Mutating a Minibinder Against the Endonuclease VapC

Target sequence: MRIALDTNVIVSHLKDDEFAEGTRSFLKWAKATKQSLLISEIVYSELYAGIELSADPRLEERRVQRFLAVNRIEVRLHGSLDVAKRSGRIYANYLTEVGAARERILPDFLVGAHAEIYGEVLATWNPKDFVKYLKVPVLTPTQITQRYSFKSEEP

Starting binder sequence: SAYERFAELRLRAVARIREGRATEEDLEEFLRRLREFERELGPEYGPQFASLRRILREALARARS

Folding the sequences together gives this model.
């Protein structure tokens, strides 16, 4: 299946944080089962912000690019206005729902819209940021890895 | 969790349809289970329910034609 990744999935590996082991198990499973992993240009931009803020941007860029290549993560370009239009609609729904209490900004909804158009599921360590706005499932890497028998089973 | 079971149903249904292996009986069962999840989870996941219902109804129409 086509699995879109949120930035925090990649960053958990790069920073070796408390989610890193779950991310690495997911990536190993995805490679072994030949799943298609993809990220938005927005995620790619966020990774480059992290590269530029690192102690050694050249070394960190090589590290990030090697990680993307080894794990077969495609940077799937938006390619048309469809992601932009859909993200605006999701954002309007969010703003209508929360009004003055809004804490989210448009980049999150671009990542979500991209996942809807190019993916079948969004992988993130923060599912509650997306789960009620998107048309596709939103799961943690661990939840996806645990559900690897989706094919061939009865309804 | 109930959401995780719903997400599994969605991913299984989409995979079976994409592979051309979803029978009319399968699609009717998926729709029945979708209605059960809608009752259990409530309206919070409405966009995902509507999306899956559309996918299943379109596939069912194709299977019946």
């Amino acid at each position: 299946m086509r699995i879109a990744l949120d930035t925090n999935v990649i960053v958990s590996h790069l920073k070796d944080d408390e989610f890193a082991e779950g991310t690495r198990s997911f990536l190993k499973w995805a490679k072994a089962t030949k799943q298609s992993l993809l990220i938005s240009e927005i995620v790619y931009s966020e990774l480059y912000a992290g590269i530029e803020l690192s102690a050694d941007p050249r070394l960190e860029e090589r590290r990030v690019q090697r990680f993307l290549a080894v794990n077969r993560i495609e940077v799937r370009l938006h390619g048309s206005l469809d992601v932009a239009k859909r993200s605006g609609r999701i954002y309007a729904n969010y703003l209508t729902e929360v009004g003055a209490a809004r804490e989210r900004i448009l980049p999150d909804f671009l990542v979500g819209a991209h996942a809807e158009i190019y993916g079948e599921v969004l992988a993130t360590w923060n599912p509650k940021d997306f789960v009620k706005y998107l048309k596709v499932p939103v799961l943690t890497p661990t939840q996806i890895t645990q559900r690897y028998s989706f094919k061939s089973e009865e309804p | 969790s109930a959401y995780e079971r719903f997400a599994e149903l969605r991913l299984r249904a989409v995979a079976r349809i994409r592979e051309g292996r979803a029978t009319e009986e399968d699609l009717e069962e998926f729709l029945r289970r979708l209605r059960e999840f809608e009752r259990e989870l409530g309206p919070e996941y409405g966009p995902q329910f509507a999306s899956l219902r559309r996918i299943l109804r379109e596939a069912l129409a194709r299977a019946r034609s």

The target is the tRNA(fMet)-specific endonuclease VapC from an unclassified Candidatus Bathyarchaeota archaeon. The site centers on its loop from Y133 to L139, flanked by helices bearing V131 and K132 on one side and Q143 and R147 on the other. It also includes M1, E120, V121 and the C-terminal tail, S152 to P155.

The binder has 65 residues in three helices. Helices 1 and 3 meet the central loop, while helices 1 and 2 meet the tail. All structures and binding outcomes here are computational estimates, and none has been measured. Each mutation is made in, and compared with, the current lead, which at first is the starting design.

1. D26F, in binder helix 2, comes out behind in the prediction. The aspartate only grazes target P155, and phenylalanine finds no lasting contact. Binder E29 also leaves P155, and binder R16 loses its hydrogen bonds to the backbone of target S152 and E153, suggesting that the bulky ring unsettles the tail.

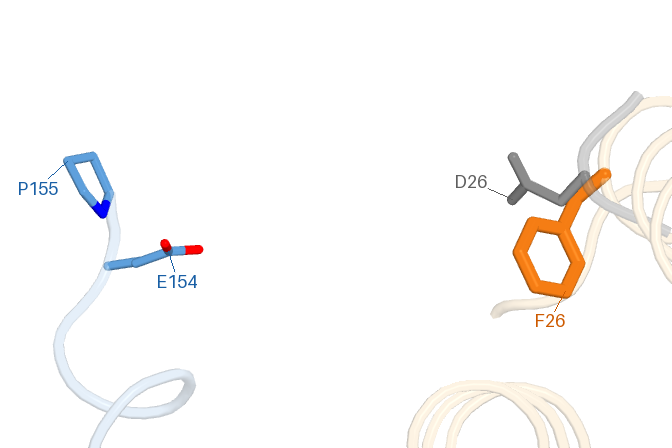
D26F near target E154 and P155, with the old side chain in gray, the new one in orange and target residues in blue. In every panel, a dashed line is a polar contact in that particular model; a bond that most other predictions lack is treated as absent in the text.

2. D26Q leaves predicted binding about the same, and the current lead stands. Glutamine makes no consistent target contact. Binder R16 again loses its backbone hydrogen bonds, and binder L11 parts from target F150. This position seems to tolerate a polar replacement better than an aromatic one.

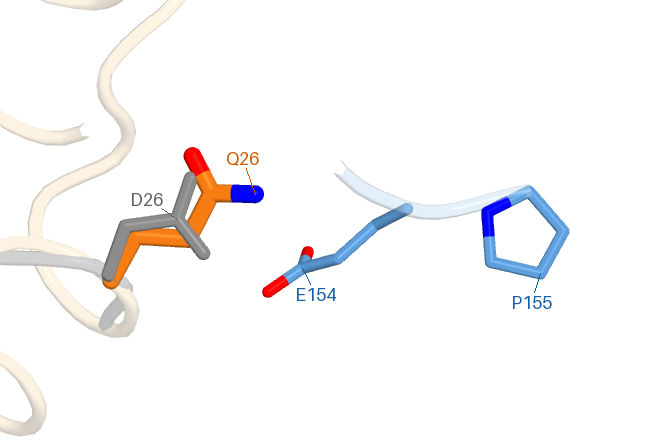
D26Q beside target E154 and P155.

3. Q48P, in helix 3, brings a large predicted loss. The glutamine hydrogen-bonds to the backbone of target V131 and V136 and rests against K135 and V136. With proline, the binder cannot be placed reliably. Proline has no side-chain amide to make these bonds and may also distort the helix.

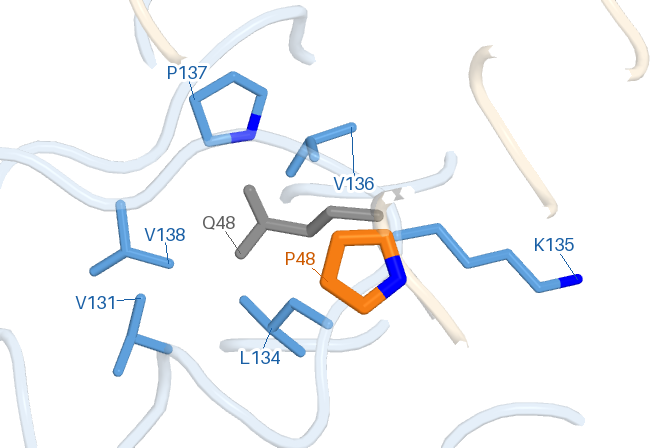
Q48P overlaid on the earlier design's pose, with target V131 and L134 to V138.

4. R12L, in helix 1, is neutral in the calculation and is not kept. The arginine brushes target F150 and E153 to P155, whereas leucine has no regular partner. The binder's L11 and R16 lose the same contacts as with D26Q, again at little apparent cost, so those contacts are probably dispensable.

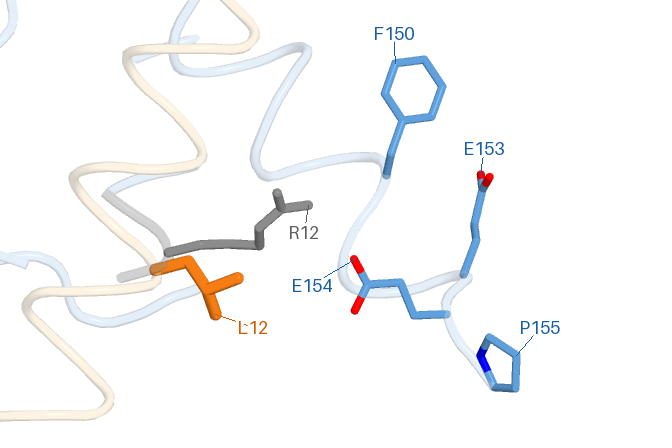
R12L with target F150, E153, E154 and P155.

5. The calculation strongly disfavors R10L, in helix 1. The arginine lies against target P137 and hydrogen-bonds to the backbone of K135, while the mutant yields no dependable model of the complex. Leucine could offer proline a nonpolar surface, but its side chain cannot donate the hydrogen bond, a likely reason for the loss.

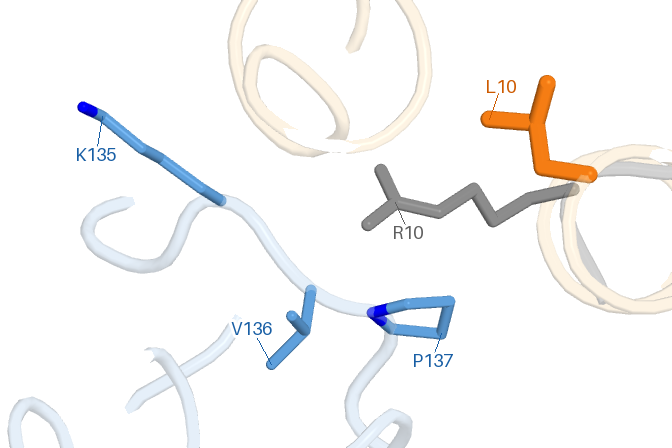
R10L superimposed on the earlier design's pose, beside target K135, V136 and P137.

6. With R10K, predicted binding is much weaker, and the binder's placement is uncertain. Keeping the positive charge is therefore not enough. Lysine's flexible chain and small amino group may be a poor substitute for a flat guanidinium in covering target P137 while bonding to the K135 backbone.

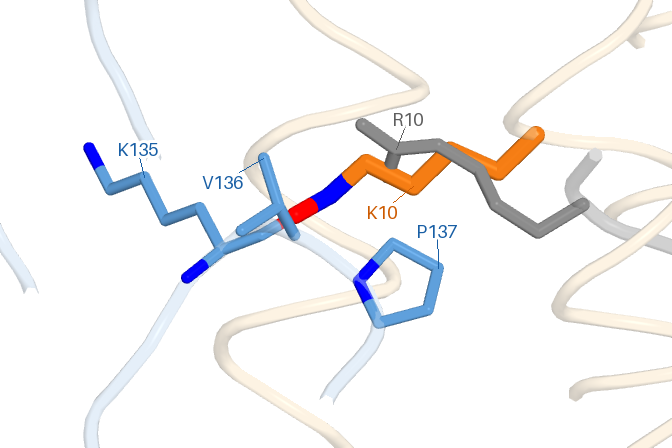
R10K next to target K135, V136 and P137.

7. L11Y, in helix 1, falls far behind in the prediction. Leucine sits among target M1, P137 and F150, a nonpolar patch that suits its hydrocarbon side chain. Tyrosine may be too long or too polar for this space, although there is no trustworthy bound structure in which to check.

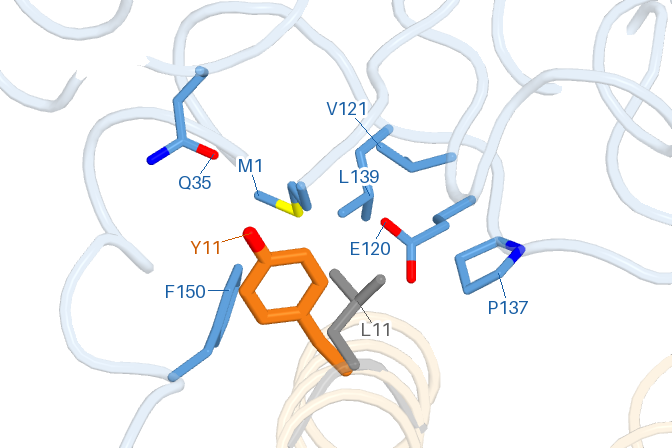
L11Y placed on the earlier design's pose, among target residues including M1, V121, P137 and F150.

8. Q48S is predicted to impair binding. Serine only skims target L134, K135 and V136, and glutamine's hydrogen bonds to the V131 and V136 backbone are gone. New contacts from binder E4 to target R147 and binder L11 to target Y148 do not compensate. The position appears to need reach as well as polarity.

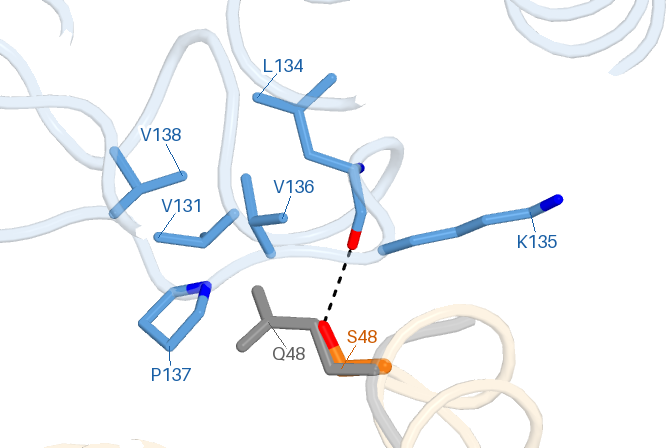
Q48S with target V131 and L134 to V138.

9. A7E, in helix 1, is heavily disfavored by the calculation. Alanine's methyl group fits against target P137 and L139, and the glutamate design has no well-defined bound arrangement. Burying a larger, charged group against these nonpolar residues is probably costly.

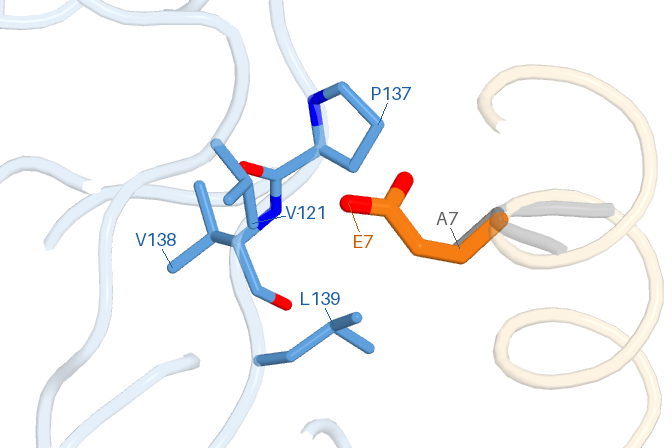
A7E overlaid on the earlier design's pose, with target V121, P137, V138 and L139.

10. R10I produces a large predicted loss, with no reliable placement on the target. Like leucine, isoleucine cannot replace arginine's hydrogen bond to the target K135 backbone, and its branch near the main chain is less suited to a helix. An aliphatic surface alone seems insufficient beside target P137.

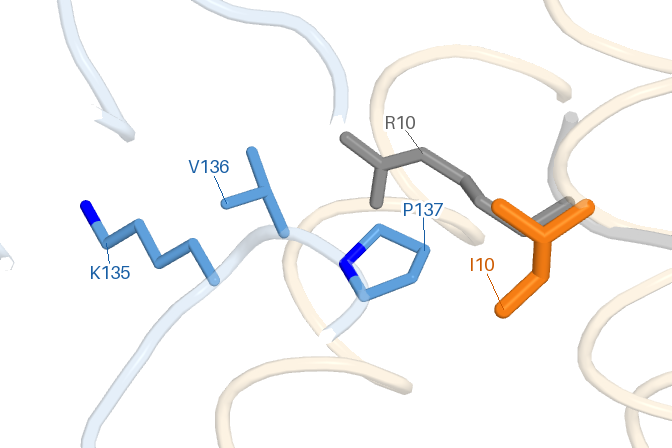
R10I set onto the earlier design's pose, near target K135, V136 and P137.

11. Predicted binding is weaker with R33L, in helix 2. Arginine rests on target P155, a contact that the shorter leucine does not maintain. Binder L11 also trades target F150 for Y148, and binder R16 loses its hydrogen bonds to the tail. Arginine's length may help hold the end of the target chain.

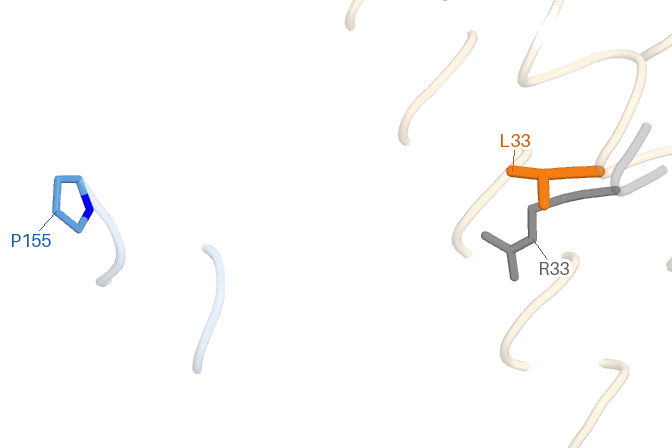
R33L and target P155.

12. R33I also comes out behind in the prediction. Isoleucine likewise gives up target P155, and binder L11 loses its contact with target P137. The two replacements together suggest that a long, polar side chain suits the target's terminus better than a compact hydrophobic one.

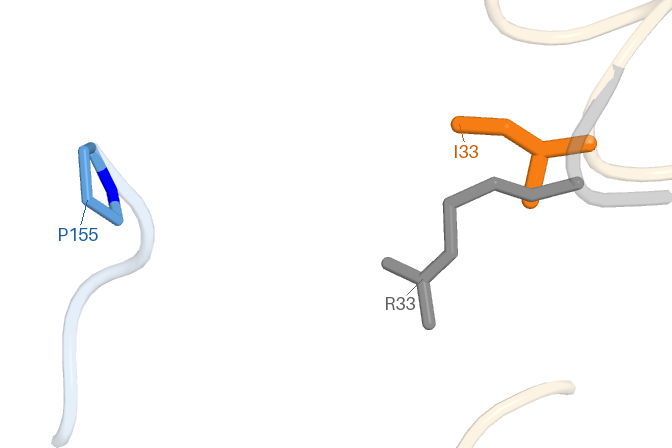
R33I and target P155.

13. R16W, in helix 1, gives a predicted gain, and this design becomes the current lead. Arginine lies along target S152 to E154 and hydrogen-bonds to the S152 and E153 backbone. Tryptophan gives up those bonds and covers E153, E154 and P155, while binder D26 now settles against P155 too. The broad indole plausibly gives the tail a firmer surface, as aromatic rings often pair well with proline.

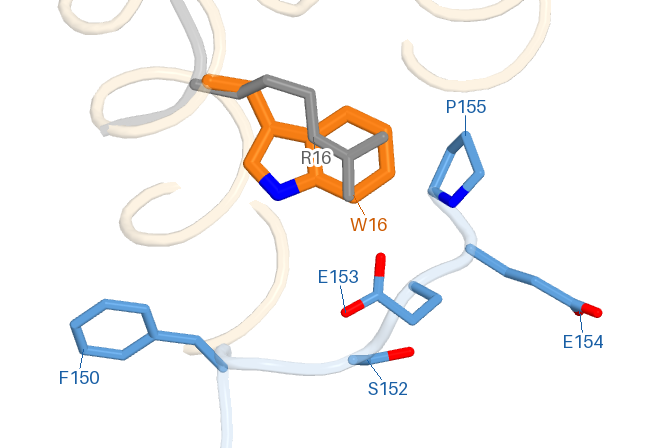
R16W with target F150 and S152 to P155.

14. E44I, in the binder loop before helix 3, falls far behind the new lead in the prediction. Both side chains lie against target K132, so the contacts alone do not explain the result. Glutamate may supply an attraction to the lysine even without a modelled salt bridge, or it may better suit the loop's shape.

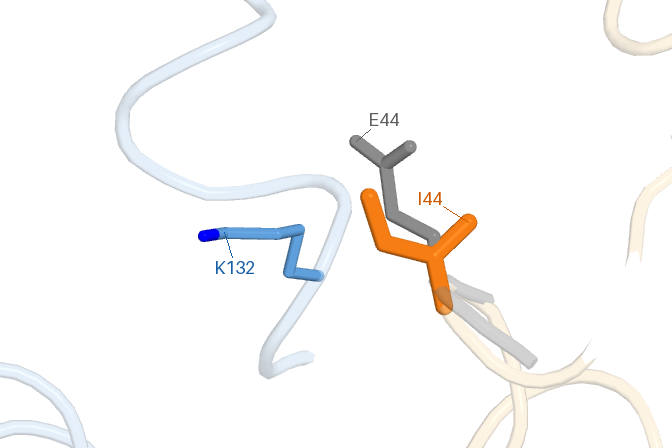
E44I beside target K132.

15. A7F is disfavored by the calculation. The ring keeps alanine's contacts with target P137 and L139 and adds M1, V121, I144 and R147, which binder E4 now touches as well. However, binder L11 leaves target P137, binder E44 leaves target K132, and binder S51 loses its hydrogen bond to the target K135 backbone. Taken with A7E, this suggests that a small residue here lets the rest of the interface close.

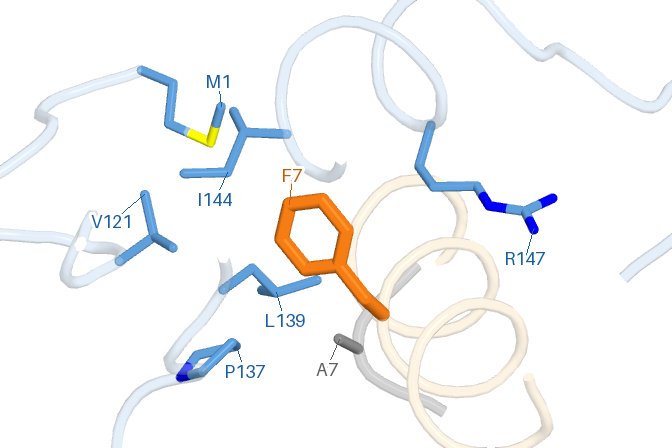
A7F among target M1, V121, P137, L139, I144 and R147.

16. R10Y is predicted to improve binding, and it joins R16W in the current lead. Tyrosine preserves both the hydrogen bond to the target K135 backbone and the contact with P137, while binder L11 gains target V121. Tyrosine and arginine each combine a flat group with a far-reaching hydrogen-bond donor. Leucine, isoleucine and lysine lack that combination, which could account for the whole series.

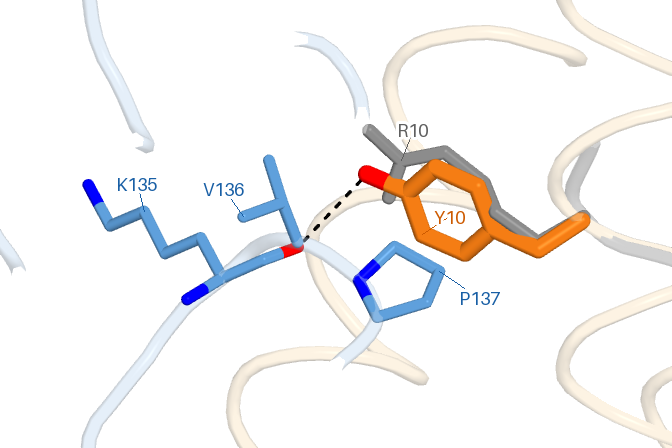
R10Y next to target K135, V136 and P137.

17. E44F makes predicted binding much weaker. Phenylalanine still touches target K132, but at the tail binder R12 loses its contact with target S152, and binder D26 with target P155. Both an aliphatic and an aromatic replacement fare badly, supporting the inference that glutamate's charge or polarity matters here.

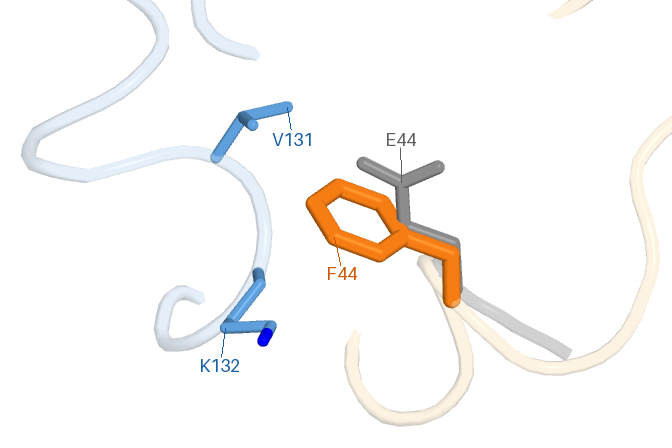
E44F with target V131 and K132.

18. R18L, in helix 1, results in a predicted loss and is not kept. Arginine forms a salt bridge with target E120, which leucine scarcely reaches. A new hydrogen bond from binder E8 to target S149 does not make up the difference, so the charge pair probably contributes.

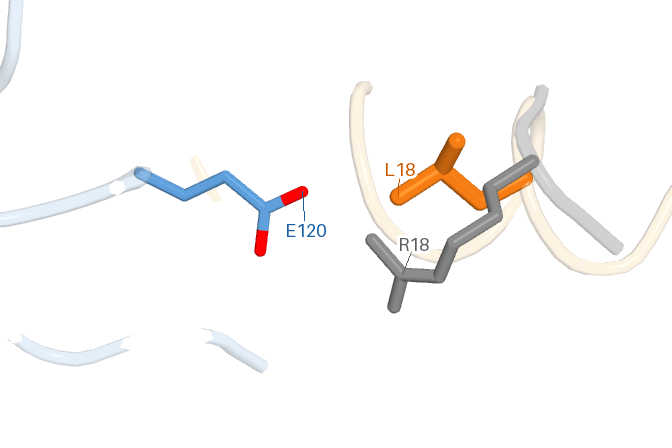
R18L beside target E120.

The best design carries R10Y and R16W. It comes out far ahead of the starting design in the prediction, and its interface is modelled with confidence.

Final binder sequence: SAYERFAELYLRAVAWIREGRATEEDLEEFLRRLREFERELGPEYGPQFASLRRILREALARARS

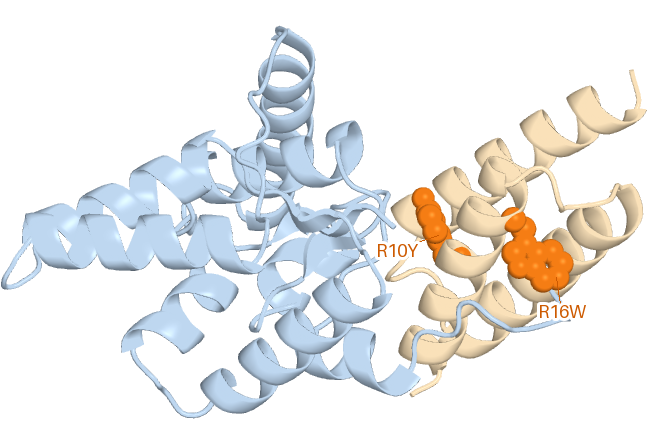
The final complex, with the target in pale blue, the binder in pale orange and the side chains introduced by R10Y and R16W as orange spheres.

Against this target, the predictions favor a binder that hydrogen-bonds to the backbone in and around the central loop while fitting closely over P137. Binder position 10 calls for a long, flat donor, with tyrosine ahead of arginine, and position 48 for the reach and amide of glutamine. Small A7 and aliphatic L11 suit the nonpolar patch. Binder Y3 and S51 add bonds to the backbone of target V138 and K135, respectively, though neither is tested by mutation.

Around this center, the predictions favor tryptophan at binder position 16 and arginine at 33 for the target's tail, along with complementary charges: binder R18 opposite target E120, and binder E44 beside target K132. Binder positions 12 and 26 tolerate some change, though not phenylalanine at 26. The calculation disfavors added bulk at 7 or 11, aliphatic residues or lysine at 10, proline or serine at 48, and hydrophobic replacements for the charged residues at 18, 33 and 44.